The target was a DUF5666 domain-containing protein from Hyalangium minutum.

Target sequence: MGPGSVVRQSAPNTEVFQGTLRALEGDRMRMVDANGYVYEFGVGQQTRIMGPEGESVSPQSLREGMPVRIVTQPGGTENEVVTLQAFNPVSASSQ

Starting nanobody, numbered sequentially along the chain: DVQLVESGGGLVHPGGSLRLSCAASGRTDSIYQAGWFRQAPGKDREFVAAIRWRGRIKYYADSVQGRFTISRDNDKNSVYLQMNSLKPEDTAVYYCAAKVLGGPGLPESYYNYWGRGTQVTVSS

All structures and binding outcomes here were computed predictions, not measurements.

The first design paired R54A in CDR2 with P107L in CDR3. R54 had made a backbone hydrogen bond to target N79, and P107 had grazed target Y37. By the model, this design was less likely to bind than the starting nanobody, which remained the template for further edits. Neither new residue held a steady contact, and binder R56 lost its salt bridge to target D27.

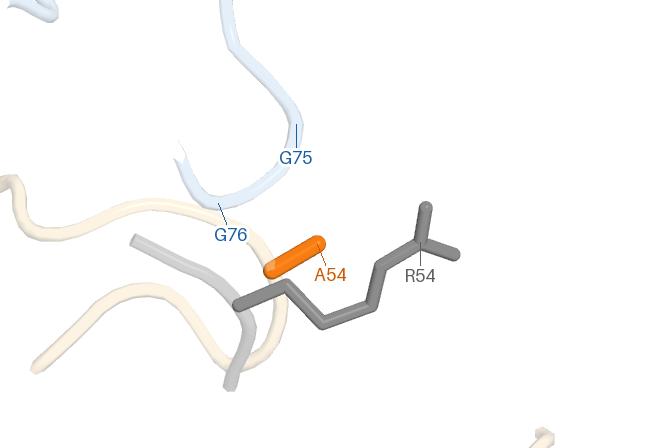
R54A near target G75 and G76, with the old side chain gray, the new one orange and target residues blue. In every panel, a dashed line is a polar contact in that particular model; the text counts only contacts that most of the models share.

R54N alone replaced the same arginine that had bonded to target N79. Binding became far less likely in the prediction. The nanobody could not be placed reliably, leaving no contacts to explain why.

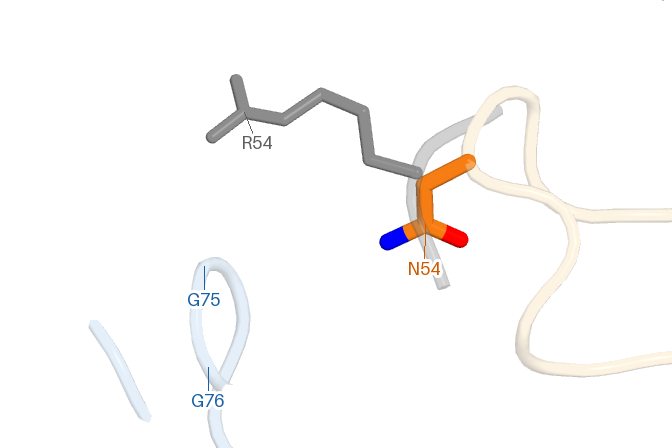
R54N near target G75 and G76.

Next came R52L with I57T. R52 had formed a salt bridge with target E15, while I57 had nestled against target F17, F41, T72 and N79. The model rated this pair far less likely to bind and found no convincing complex. Losing either the charge pair or some hydrophobic bulk could have been responsible.

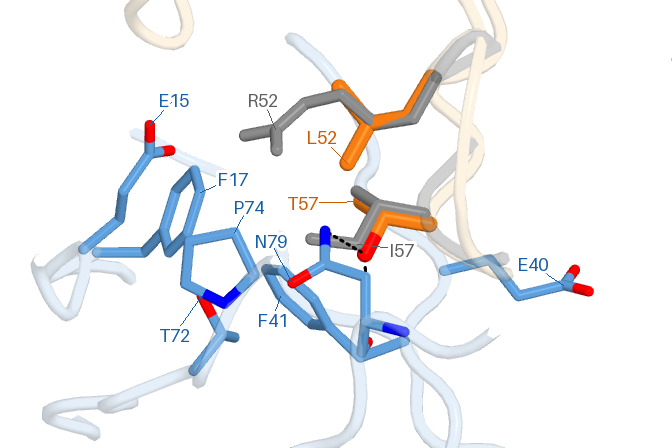
R52L and I57T with target residues including E15, F17 and F41.

K58S shortened a lysine that had lain against target E40 and paired with it backbone to backbone. The design was less likely to bind, by the model. Serine kept the pairing and added a hydrogen bond to E40, which perhaps could not make up for lysine's length and positive charge.

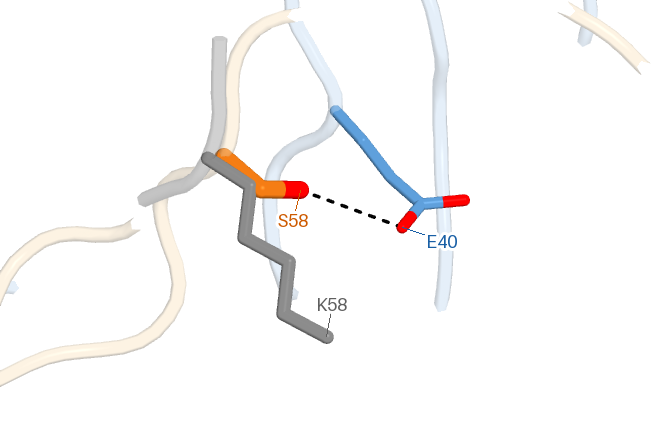
K58S beside target E40.

Y59W enlarged the ring that had rested on target Y39. The predicted chance of binding fell sharply. No reliable arrangement emerged, possibly because the larger indole did not fit.

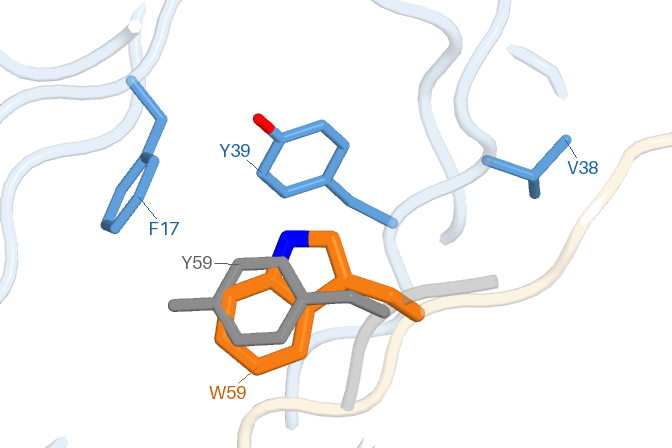
Y59W with target F17, V38 and Y39.

P107V replaced the proline that had brushed target Y37. This left the nanobody less likely to bind, according to the model. Valine found no steady partner, and binder D62 lost its packing against target V38, as in the P107L design. Proline's rigidity may have helped position CDR3.

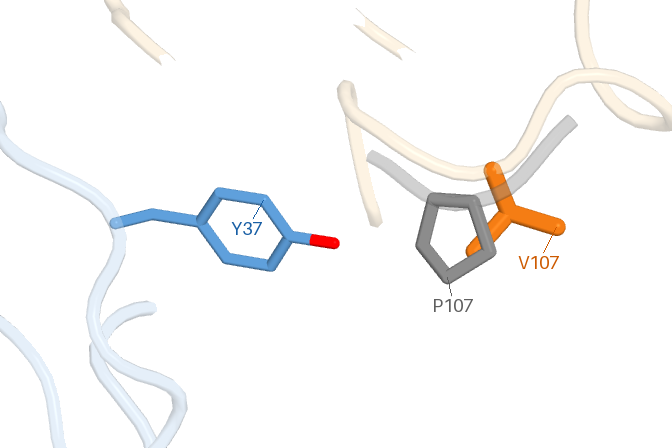
P107V near target Y37.

R54Y and K58I together changed the residues bonded to target N79 and E40, respectively. The model judged binding far less likely. It gave no trustworthy complex, and the effects of the two edits, each removing a positive charge, could not be separated.

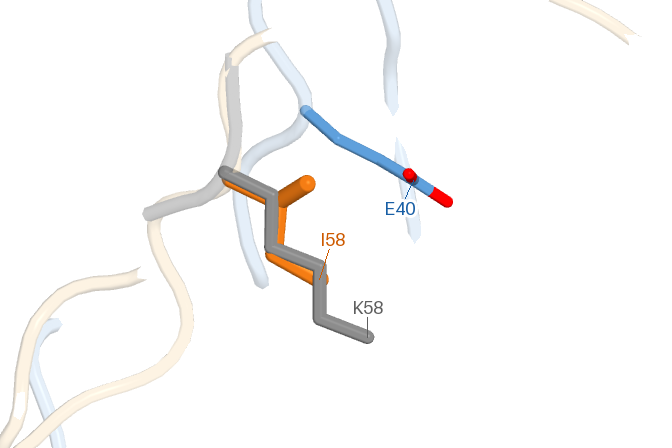
K58I beside target E40.

Y59F removed the hydroxyl from the tyrosine lying against target Y39. By the model, this design was more likely to bind, and it became the template. Phenylalanine kept the Y39 contact, and binder I57 gained a backbone hydrogen bond to target E80. Given the tryptophan result, the site seemed to prefer a compact, nonpolar ring.

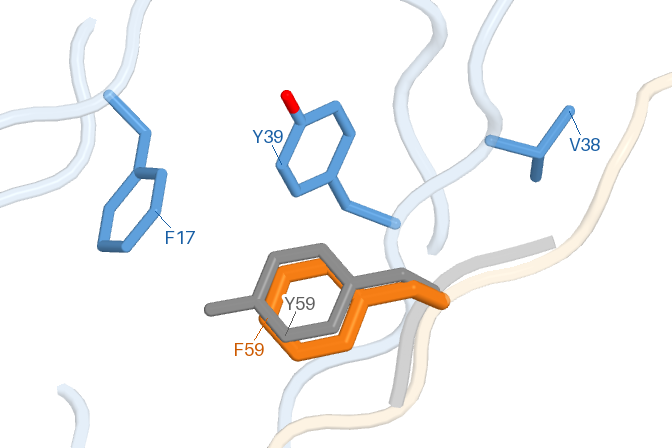
Y59F with target F17, V38 and Y39.

G55L added a side chain where glycine had only skimmed target T77 and E80. The result was far less likely to bind in the model. Leucine reached target P74, but its bulk and narrower range of backbone angles may have strained the CDR2 turn.

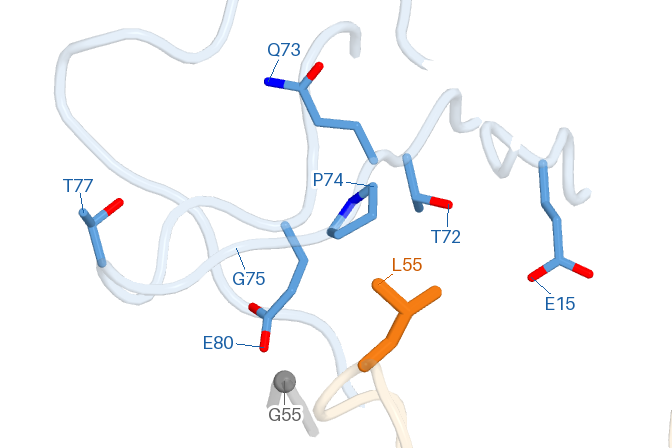
G55L with target residues including P74, T77 and E80.

I57P replaced an isoleucine that had touched target F17, F41, T72 and E80, with a backbone hydrogen bond to the last. Predicted binding became more likely, so the template now carried Y59F and I57P. Proline packed only against target F41, while binder R56 traded a backbone hydrogen bond to target E80 for packing. The contacts did not explain the gain; proline may have stiffened the loop in a suitable shape.

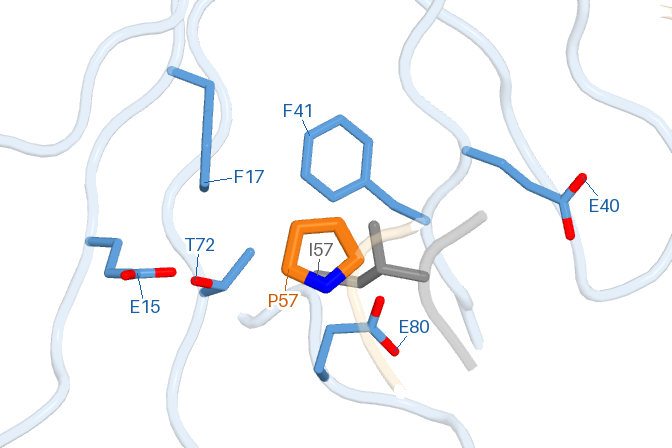
I57P with target residues including F17, F41, T72 and E80.

F59Y restored the hydroxyl to the ring resting on target Y39. The model found this far less likely to bind than the template. Tyrosine still met Y39, suggesting a cost from the hydroxyl itself, which is hard to bury without a hydrogen-bond partner.

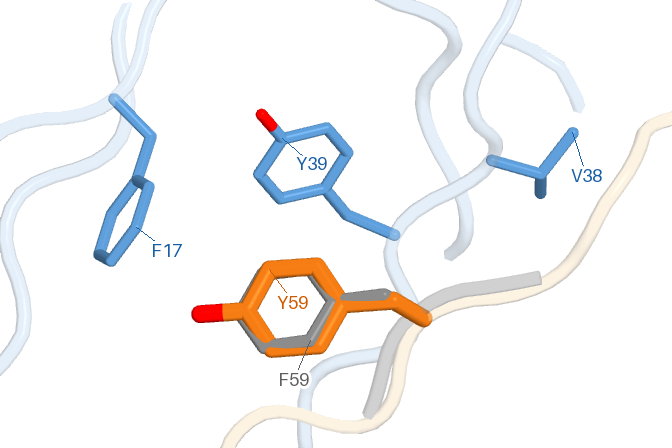
F59Y with target F17, V38 and Y39.

R56I replaced an arginine that had touched target G42 and E80 while sitting near the like charge of target R28. Binding was computed to be less likely. Isoleucine retained only the E80 contact, so any relief from repulsion was apparently outweighed by losing arginine's reach or charge.

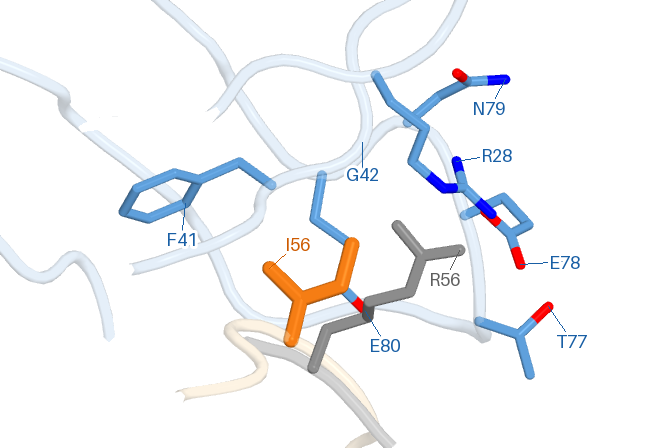
R56I with target residues including R28, G42 and E80.

The next design combined K58R and L106N. K58 had paired with target E40, and L106 had leaned on target Y37. Together, the edits made binding far less likely, by the model. Arginine kept the backbone pairing and added a salt bridge to E40, and asparagine still touched Y37. A polar amide may have suited that ring poorly, though neither edit was tested alone.

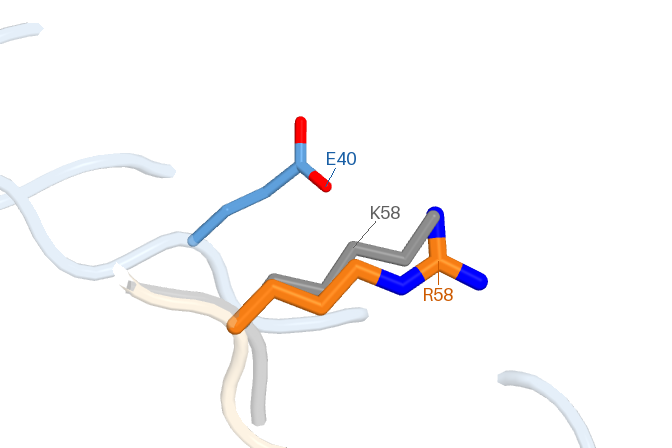
K58R beside target E40.

R54K came with P104N in CDR3. In the template, R54 had only grazed target P74, and P104 had lacked a steady contact. The model rated the pair more likely to bind, and both edits joined the template. Lysine lightly touched target P74 and T77, while asparagine settled against target F17. That added packing was a plausible reason, but neither edit could be credited separately.

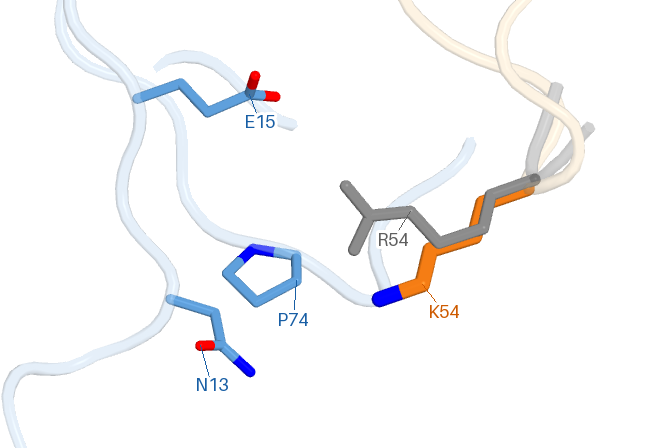
R54K near target N13, E15 and P74.

R56I was then made on this template. Here R56 had lain against target R28, T77 and E80, with a hydrogen bond to the T77 backbone and a salt bridge to E80. The design was predicted less likely to bind. Isoleucine merely packed against E80, and the loss of both polar bonds probably mattered.

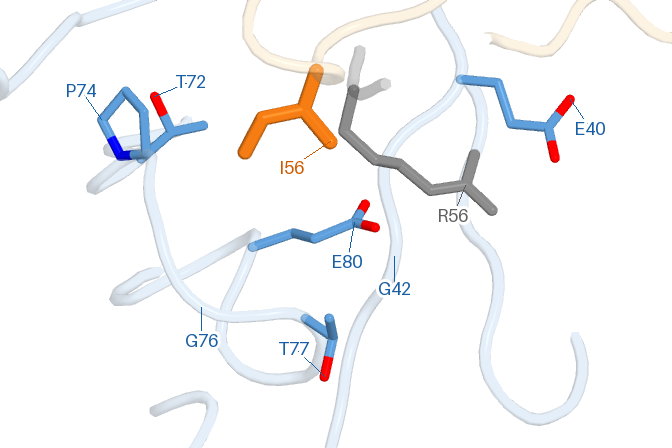
R56I with target residues including T77 and E80.

Y32F in CDR1 was paired with F59Y. Y32 had hydrogen-bonded to target E15, and F59 had rested on target Y39. The modelled likelihood of binding dropped. F32 had no steady contact, while Y59 stayed against Y39. Removing one hydroxyl, adding the other, or both could have caused the decline.

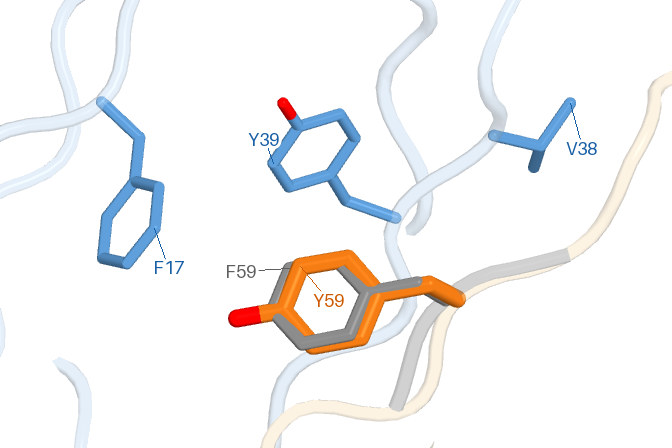
F59Y with target F17, V38 and Y39.

F59Y alone followed, again altering the ring against target Y39. By the model, it was less likely to bind than the template. The contact persisted, so the hydroxyl appeared unfavorable even with binder Y32 intact.

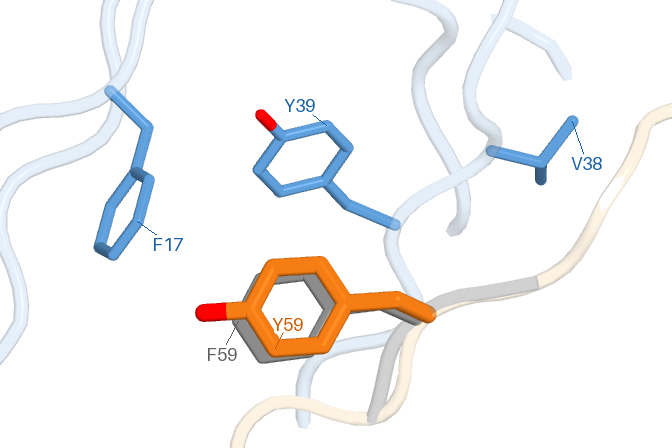
F59Y beside target F17, V38 and Y39.

R56K kept the positive charge at the position touching target R28, T77 and E80. The model considered this design less likely to bind. Lysine preserved the E80 salt bridge and hydrogen-bonded to the backbones of target T77 and E78, but no longer packed against R28 or T77. Charge alone seemed insufficient, and arginine's broad, flat tip may have fitted better.

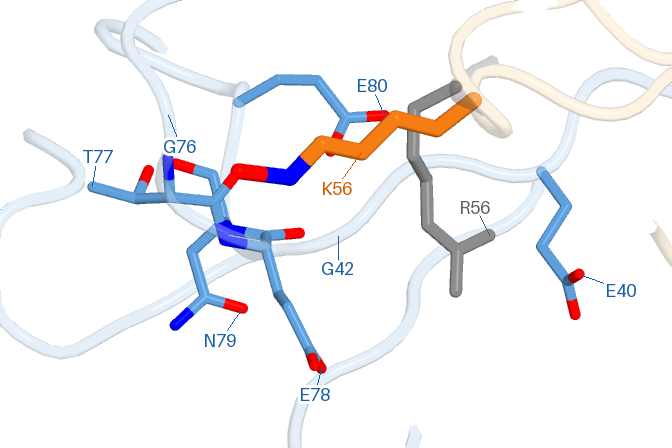
R56K with target residues including T77, E78 and E80.

Y111W enlarged a CDR3 residue that had made no lasting contact with the target. Binding was far less likely in the prediction. Tryptophan made none either, so the contacts offered no explanation, although a change in loop shape was possible.

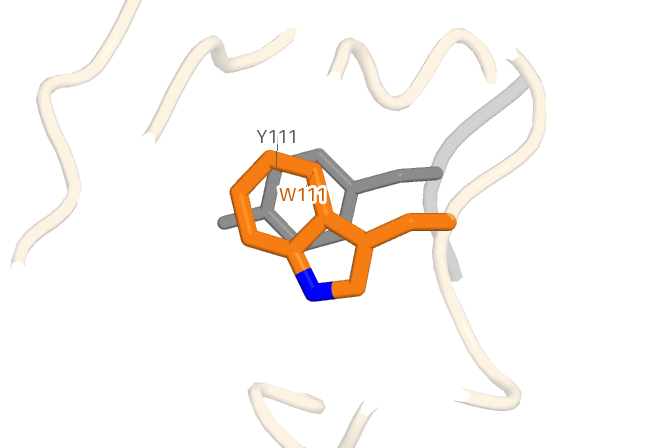
Y111W, with no target residue close enough to be drawn.

The best design was the last template, carrying R54K, I57P, Y59F and P104N. By the model, it was far more likely to bind than the starting nanobody, and its interface was predicted with confidence.

Final sequence: DVQLVESGGGLVHPGGSLRLSCAASGRTDSIYQAGWFRQAPGKDREFVAAIRWKGRPKFYADSVQGRFTISRDNDKNSVYLQMNSLKPEDTAVYYCAAKVLGGNGLPESYYNYWGRGTQVTVSS

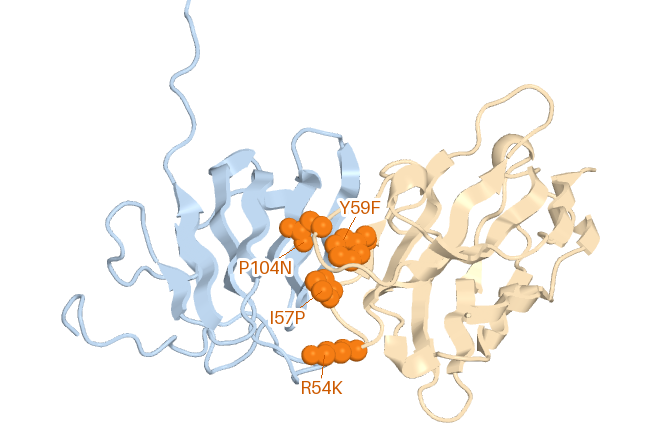
The final complex, with the target pale blue, the binder pale orange and side chains that differ from the start as orange spheres.

The predictions favored a binder that lay along a target strand, with binder K58 and Y60 pairing backbone to backbone with target E40 and V38. Around this pairing, they favored nonpolar side chains on the target's aromatic residues: binder P57 against F17 and F41, binder F59 against Y39, and binder F47 and L106 against Y37. Binder N104 also touched target F17, though its own contribution was untested.

Polar contacts completed the predicted interface. The hydroxyl of binder Y32 and the positive charge of R52 met target E15, binder R56 engaged target T77 and E80, and binder D62 and Q65 bonded to target R22 and R30, respectively. Arginine was preferred to both isoleucine and lysine at binder position 56, and every design that removed a positive charge at 52, 54 or 58 fared worse, though often alongside another edit.

The predictions argued against a hydroxyl or a larger ring at binder position 59, bulk at G55, and the replacements tried at P107 and Y111, despite their scant contact with the target. They also cautioned against trusting an added hydrogen bond or salt bridge, since designs that gained either one at position 58 still ranked below their templates.